# Nanobody design against a Colwellia PDZ domain-containing protein

A tyrosine on one strand of the target lay amid the binding site, with a lysine-bearing helix nearby. The target was a PDZ domain-containing protein from an unclassified Colwellia, possibly a single domain of it, and the binder was a 125-residue nanobody. All structures and outcomes described here were computed, not measured.

Target sequence: MQYRKKLVILLFVLFSVNSFAGDKKIKIGVTWDYTASGFFSPEVDELIVNKVIANSPAEKAGLKVGDKVLSLEGCNIPGCPASKVKGYLKSDSGTELHLVIENNKGVVENLMITVG

Starting nanobody: QVQLVESGGGSVQAGGSLRLSCAASGSTLSDYNIGWFRQAPGKEREGVAALRGDDGYTYYANSVKGRFTVSLDNAKNTVYLQMNSLKPEDTALYYCAAADLGLPPSLTAEWYDYWGQGTQVTVSA

Predicted structure:
Amino acid sequence: MQYRKKLVILLFVLFSVNSFAGDKKIKIGVTWDYTASGFFSPEVDELIVNKVIANSPAEKAGLKVGDKVLSLEGCNIPGCPASKVKGYLKSDSGTELHLVIENNKGVVENLMITVG
Amino acid sequence: QVQLVESGGGSVQAGGSLRLSCAASGSTLSDYNIGWFRQAPGKEREGVAALRGDDGYTYYANSVKGRFTVSLDNAKNTVYLQMNSLKPEDTALYYCAAADLGLPPSLTAEWYDYWGQGTQVTVSA
């Protein structure tokens, strides 16, 4: 069924390629809950994992829903400027991001996420 | 990339209502965090309301909570800001903005990369 002359219609292959494009909006595979303070130079007060996408860099690194980020690339939260956090979260593919997190049991863990 | 166009601005008396629309093209808004911002003359731009596109979770500035409602119509690829009980202090140029879902949803303009042109809202006493 997968030979070139017969398959002028490559619909199922194209669907597989199309589903990959959506992952670029969430490079590490996490959506966040977030609070900040400071209007003029906002600083992140809490950054908490809302969702972890299956087979994502975040899942592979062991990040779980409810994990609280205490440090991102050595920038402590609370206190890290929002602009710095944004820069780290928009890092190029292949970048290793070092996180310190507190899980839902209060245990502090060091994780490394390779940006996808 | 996503392109945003606001509409629905205008003039109303205090106590009135308006609904702003933000129509998106080039991408599906459910793949974004969407924010409404406003700027009055001589003031800094401030976040008004935000919505996380994938699950619809919403955030509001204290100054508008209970009066404004943000919503997403996926079929029309359009975000609305319903503004009730309008006050003269709500007079501003209102902007729609979008950020990738992998960034935190926020009332902080720093997080948003895609912006509309703005629509004027004027509330008379």
């Amino acid at each position: 069924m997968q030979y070139r002359k017969k398959l002028v219609i490559l619909l199922f292959v194209l669907f597989s390629v199309n589903s990959f494009a959506g992952d670029k909006k969430i490079k590490i595979g996490v959506t966040w809950d977030y609070t900040a303070s400071g209007f003029f130079s906002p600083e992140v007060d809490e950054l908490i994992v809302n969702k972890v996408i299956a087979n994502s860099p975040a899942e592979k690194a062991g990040l779980k829903v409810g994990d609280k980020v205490l440090s991102l690339e050595g920038c402590n939260i609370p206190g890290c400027p929002a602009s710095k956090v944004k820069g780290y979260l928009k890092s190029d593919s292949g970048t290793e991001l070092h996180l310190v997190i507190e899980n839902n049991k209060g245990v502090v863990e060091n994780l490394m996420i390779t940006v996808g | 990339q996503v392109q945003l166009v606001e509409s629905g601005g205008g003039s109303v008396q205090a106590g009135g209502s308006l609904r702003l629309s933000c129509a998106a093209s080039g991408s599906t808004l459910s793949d974004y965090n969407i924010g409404w911002f406003r700027q009055a003359p001589g003031k800094e731009r401030e976040g008004v309301a935000a919505l996380r596109g994938d699950d619809g979770y919403t955030y509001y500035a204290n100054s508008v909570k209970g009066r404004f409602t943000v919503s997403l119509d996926n079929a029309k690829n359009t975000v609305y800001l319903q503004m009730n009980s309008l006050k003269p202090e709500d007079t501003a140029l209102y902007y729609c903005a979008a950020a990738d879902l992998g960034l935190p949803p926020s009332l902080t303009a720093e997080w948003y990369d895609y912006w509309g042109q703005g629509t004027q809202v004027t509330v008379s006493a």

Numbering ran sequentially along each chain, without an antibody scheme. Mutations were made in the binder, and each step was compared with the reference, the best design up to that point.

## 1. Trp111Val

With Trp111Val installed, the nanobody was predicted to be a far inferior binder. In CDR3, Trp111 had hydrogen-bonded to target Tyr34 and packed against it and the helix residues Ala82, Val85 and Lys86. The variant could not be placed reliably on the target, probably because valine is too small to span strand and helix and has no side-chain donor.

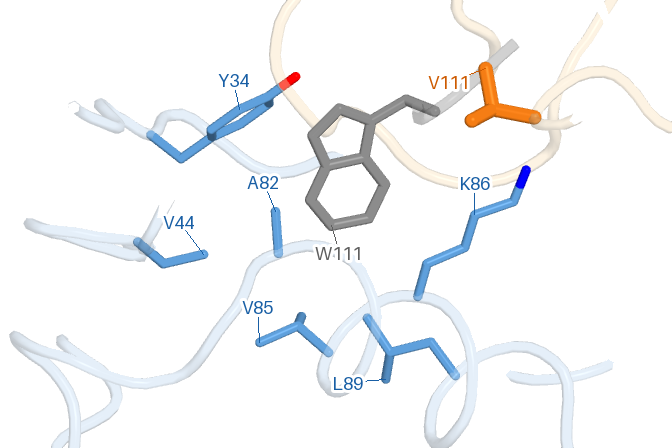
Trp111Val beside target Tyr34, Ala82, Val85 and Lys86, with the old side chain gray, the new one orange and target residues blue. Here and below, any dashes link polar atoms that lie close in one sampled model; only those that persist from model to model count as bonds in the text.

## 2. Asp100Glu

When introduced into CDR3, Asp100Glu impaired predicted binding. Aspartate had rested against target Lys25, whereas glutamate found no lasting partner. Binder Tyr32 and Gly102 also lost hold on Lys25 through packing and a backbone hydrogen bond, respectively, and Leu101 left target Ile26. Since the charge was unchanged, the extra length may have unsettled the loop.

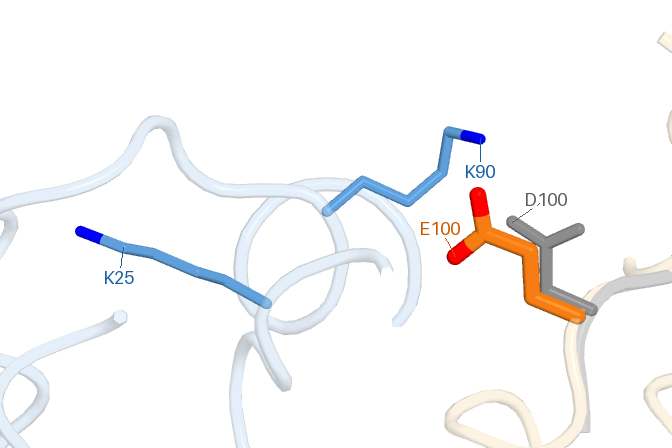
Asp100Glu with target Lys25 and Lys90.

## 3. Trp111Gln

Under the Trp111Gln variant, the modelled interaction was strongly disfavoured, and no dependable pose emerged. Glutamine can donate a hydrogen bond, but lacks the broad ring that lay between target Tyr34 and the helix. A polar group alone apparently could not replace it, and the starting design remained the reference.

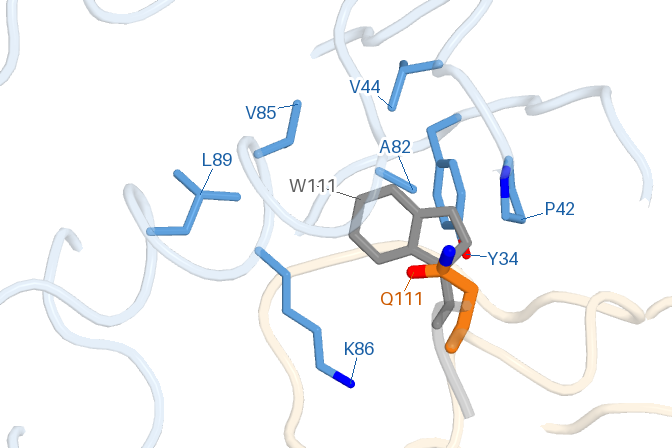
Trp111Gln among target Tyr34, Val44, Ala82, Val85 and Lys86.

## 4. Pro105Met/Leu107Arg/Thr108Asp

With Pro105Met/Leu107Arg/Thr108Asp installed in CDR3, the binder was predicted to be superior and became the reference. Asp108 kept threonine's packing on target Pro42 and added a hydrogen bond to Tyr34, whose hydroxyl suits a carboxylate. Met105 only grazed the target, as proline had, and neither residue at 107 made steady contact.

Binder Tyr32 and Asp100 stopped packing on target Lys25, and Arg52 lost its hydrogen bond to target Asn50. The new bond may have outweighed these losses, but this step could not apportion credit.

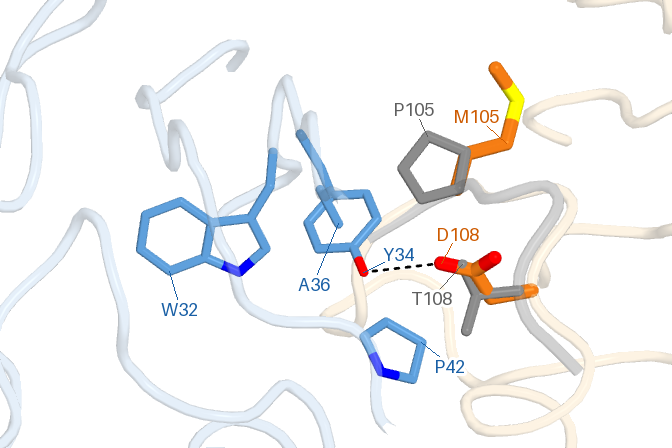
Thr108Asp and Pro105Met with target Trp32, Tyr34, Ala36 and Pro42.

## 5. Arg52Leu/Leu101Ser/Ser106Asp

Introducing Arg52Leu/Leu101Ser/Ser106Asp severely impaired predicted binding and left the pose uncertain. In CDR2, Arg52 had formed a salt bridge with target Asp33, which leucine cannot do. In CDR3, Leu101 had brushed target Val30 and Thr31, and Ser106 had packed on Tyr34. Removing the bridge or crowding the tyrosine with a charge could each have contributed.

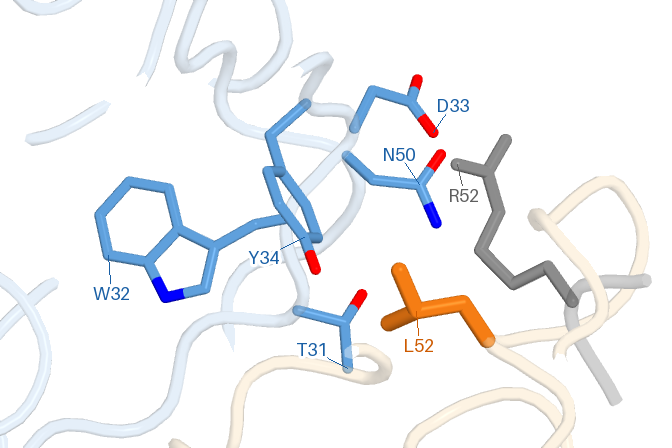
Arg52Leu near target Thr31, Trp32, Asp33 and Asn50.

## 6. Asp55Asn/Asp108Thr/Trp111Phe

Under the Asp55Asn/Asp108Thr/Trp111Phe variant, the computed interaction was heavily disfavoured, with no trustworthy pose. Asp55 in CDR2 had only skimmed target Asn50, but Asp108 and Trp111 had both hydrogen-bonded to target Tyr34. Threonine had not made that bond in the starting design, and phenylalanine lacks the indole NH. Weakening this shared grip was a plausible cause, though no mutation was isolated.

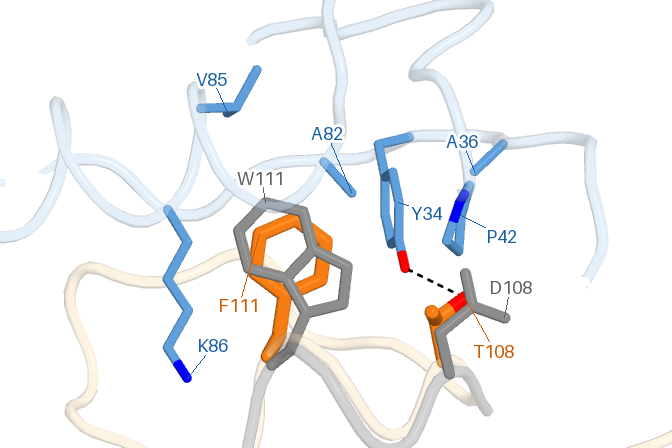
Trp111Phe and Asp108Thr with target Tyr34, Pro42, Ala82, Val85 and Lys86.

## 7. Ser106Gly

Ser106Gly gave a superior binder in the prediction and was carried forward. Serine had packed on target Tyr34, while glycine scarcely reached it. Elsewhere in CDR3, Asp108 now packed on that tyrosine, Arg107 hydrogen-bonded to the backbone of target Ala36, and Asp100 formed a salt bridge with target Lys90. Glycine's small size and backbone freedom probably let the loop settle better.

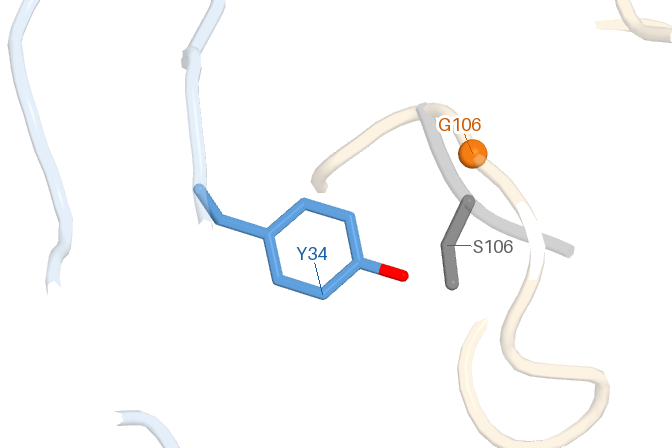
Ser106Gly next to target Tyr34.

## 8. Asp55Glu/Arg107Ile/Tyr112Arg

When introduced together, Asp55Glu/Arg107Ile/Tyr112Arg greatly impaired modelled binding. Glu55 gained a salt bridge to target Lys51, but binder Asp54 lost its own. Ile107 gave up arginine's bond to the target Ala36 backbone, and Asp108 came off target Pro42. Arg112, like the tyrosine before it, only brushed target Lys86, though it brought a like charge close. New packing by binder Leu101 on target Ile26 and Pro104 on Leu89 evidently did not compensate.

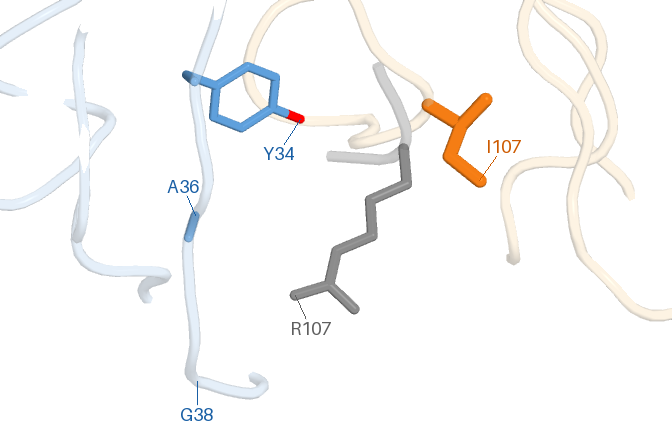
Arg107Ile with target Tyr34, Ala36 and Gly38.

## 9. Arg52Lys/Arg107Tyr/Glu110Tyr

Under the Arg52Lys/Arg107Tyr/Glu110Tyr variant, the predicted interaction was strongly disfavoured. Lys52 loosened arginine's packing on target Thr31, and Tyr107 lacked the bond to target Ala36. Tyr110 preserved glutamate's packing on target Ala82 and Ser83 and its backbone hydrogen bond to Lys86. The pose shifted, separating framework Glu44 from target Phe40 and binder Asp54 from target Lys51. The cost could not be traced to any one mutation.

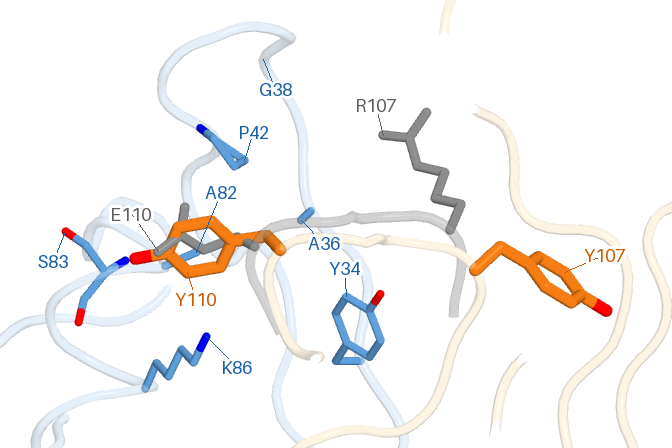
Glu110Tyr and Arg107Tyr with target Tyr34, Ala36, Ala82, Ser83 and Lys86.

## 10. Tyr59Val

With Tyr59Val installed in CDR2, the binder was computed to be superior and became the reference. Neither side chain made sustained contact with the target. Binder Pro104 gained packing on target Leu89, while Arg107 lost its bond to target Ala36. The effect was presumably indirect, and the contacts did not explain it.

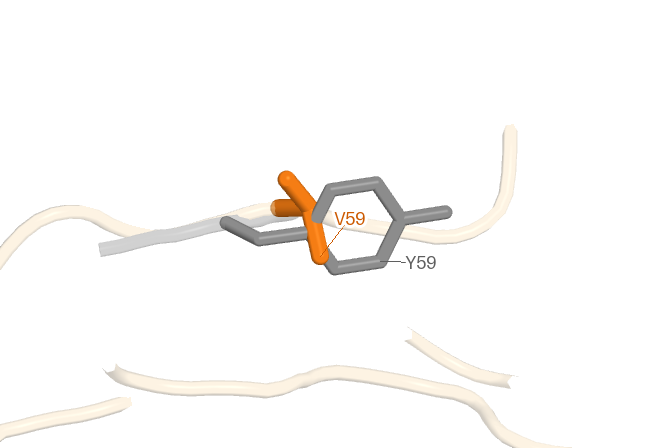
Tyr59Val, with no target residue close enough to be drawn.

## 11. Asp108Gly

Introducing Asp108Gly sharply impaired predicted binding. Aspartate had hydrogen-bonded to target Tyr34 and packed on both Tyr34 and Pro42. Glycine kept only a glancing contact with the tyrosine, and binder Glu110 came away from target Ser83. The side chain at 108 thus appeared to help anchor the loop.

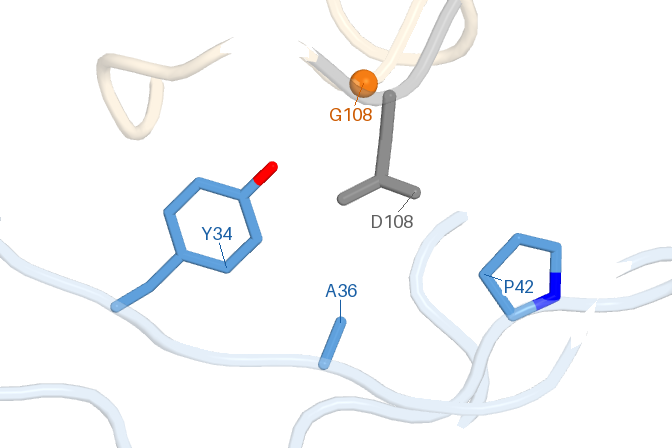
Asp108Gly with target Tyr34, Ala36 and Pro42.

## 12. Gly106Trp

Under the Gly106Trp variant, the modelled interaction was greatly disfavoured. Glycine had lightly touched target Tyr34, but tryptophan found no stable contact, and binder Pro104 lost its packing on target Leu89. Together with the gain from replacing serine, this suggested that the loop preferred a minimal, flexible residue here.

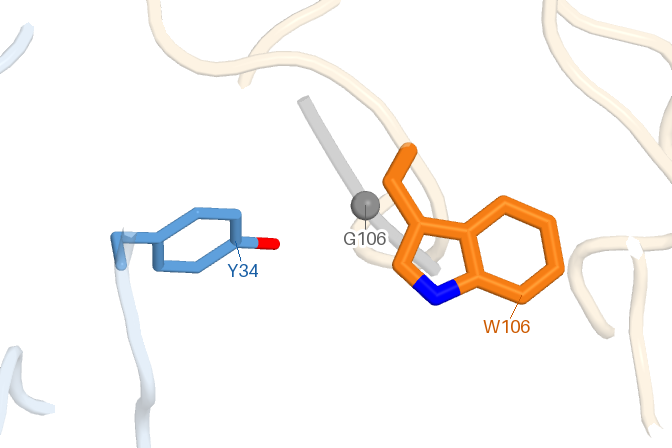
Gly106Trp near target Tyr34.

## 13. Asp113Trp

With Asp113Trp installed, the binder was expected to be far inferior. In CDR3, Asp113 had formed salt bridges with Lys86 and Lys90, which sit a turn apart on the target helix. The variant had no reliable pose, probably because a bulky, neutral ring could not replace that charge pairing.

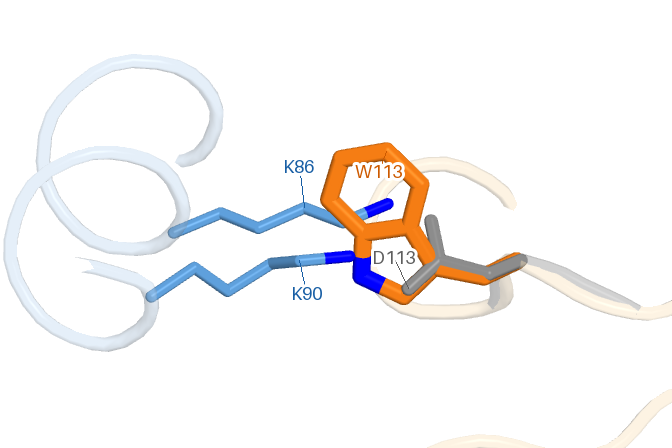
Asp113Trp laid onto the earlier design's pose, with target Lys86 and Lys90.

## 14. Asp108Glu

When introduced into the reference, Asp108Glu impaired computed binding. Glutamate retained the packing on target Tyr34 and Pro42 but lost the hydrogen bond to Tyr34, so its longer chain probably misplaced the carboxylate. The penalty was smaller than with glycine, consistent with both packing and bonding contributing.

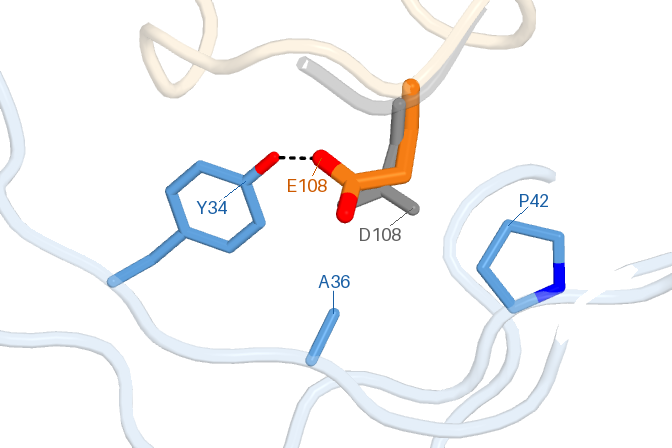
Asp108Glu with target Tyr34, Ala36 and Pro42.

## 15. Pro104Ile

Under the Pro104Ile variant, the predicted interaction was heavily disfavoured. In CDR3, proline had nestled against target Trp32, Tyr34, Leu47 and Leu89. Isoleucine kept this packing except at Leu89, but binder Leu103 left target Lys86 and Asp108 lost its packing on Tyr34 and Pro42. A new salt bridge from binder Asp31 to target Lys24 did not offset this. Proline's rigid ring probably held its neighbours in position.

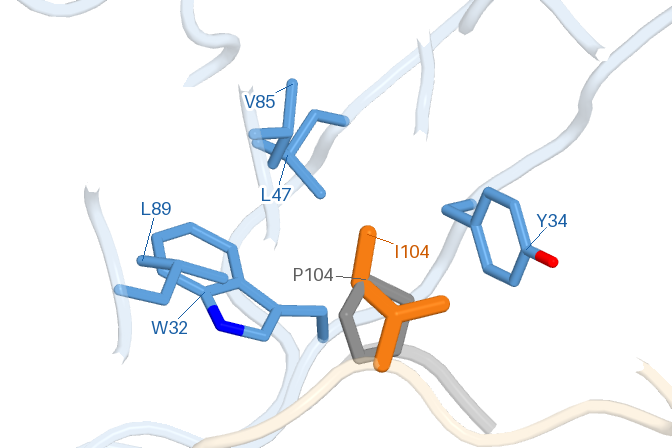
Pro104Ile among target Trp32, Tyr34, Leu47, Val85 and Leu89.

## The final design and what the target wanted

The best design came from step 10 and carried Tyr59Val/Pro105Met/Ser106Gly/Leu107Arg/Thr108Asp. It was predicted to bind far better than the start, with a confidently modelled interface.

Final nanobody: QVQLVESGGGSVQAGGSLRLSCAASGSTLSDYNIGWFRQAPGKEREGVAALRGDDGYTVYANSVKGRFTVSLDNAKNTVYLQMNSLKPEDTALYYCAAADLGLPMGRDAEWYDYWGQGTQVTVSA

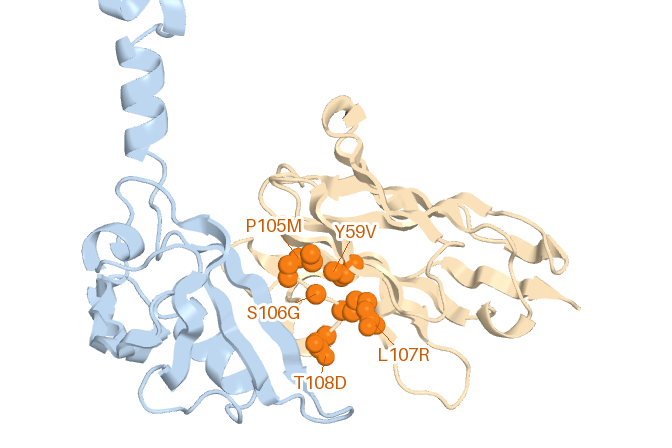
The final complex, with the target pale blue, the binder pale orange and side chains that differ from the start as orange spheres.

The predictions favoured a CDR3 that gripped target Tyr34 and the nearby helix. This called for tryptophan at binder position 111 to pack and hydrogen-bond, a short carboxylate at 108, and proline at 104 against the hydrophobic patch. Aspartate at 113 paired with target Lys86 and Lys90, and glycine suited 106.

Support came from binder Leu103 and Glu110 on the helix, Gly102 at target Trp32, and framework Glu44 against target Phe39 and Phe40. In CDR2, Arg52 and Asp54 formed salt bridges with target Asp33 and Lys51. None of these was tested alone.

The predictions argued against shrinking binder Trp111, lengthening Asp100 or Asp108, removing the side chain at 108, replacing Pro104 with isoleucine, or putting tryptophan at 106 or 113. Keeping the charge or hydrophobicity of a side chain was not enough when its length or shape changed.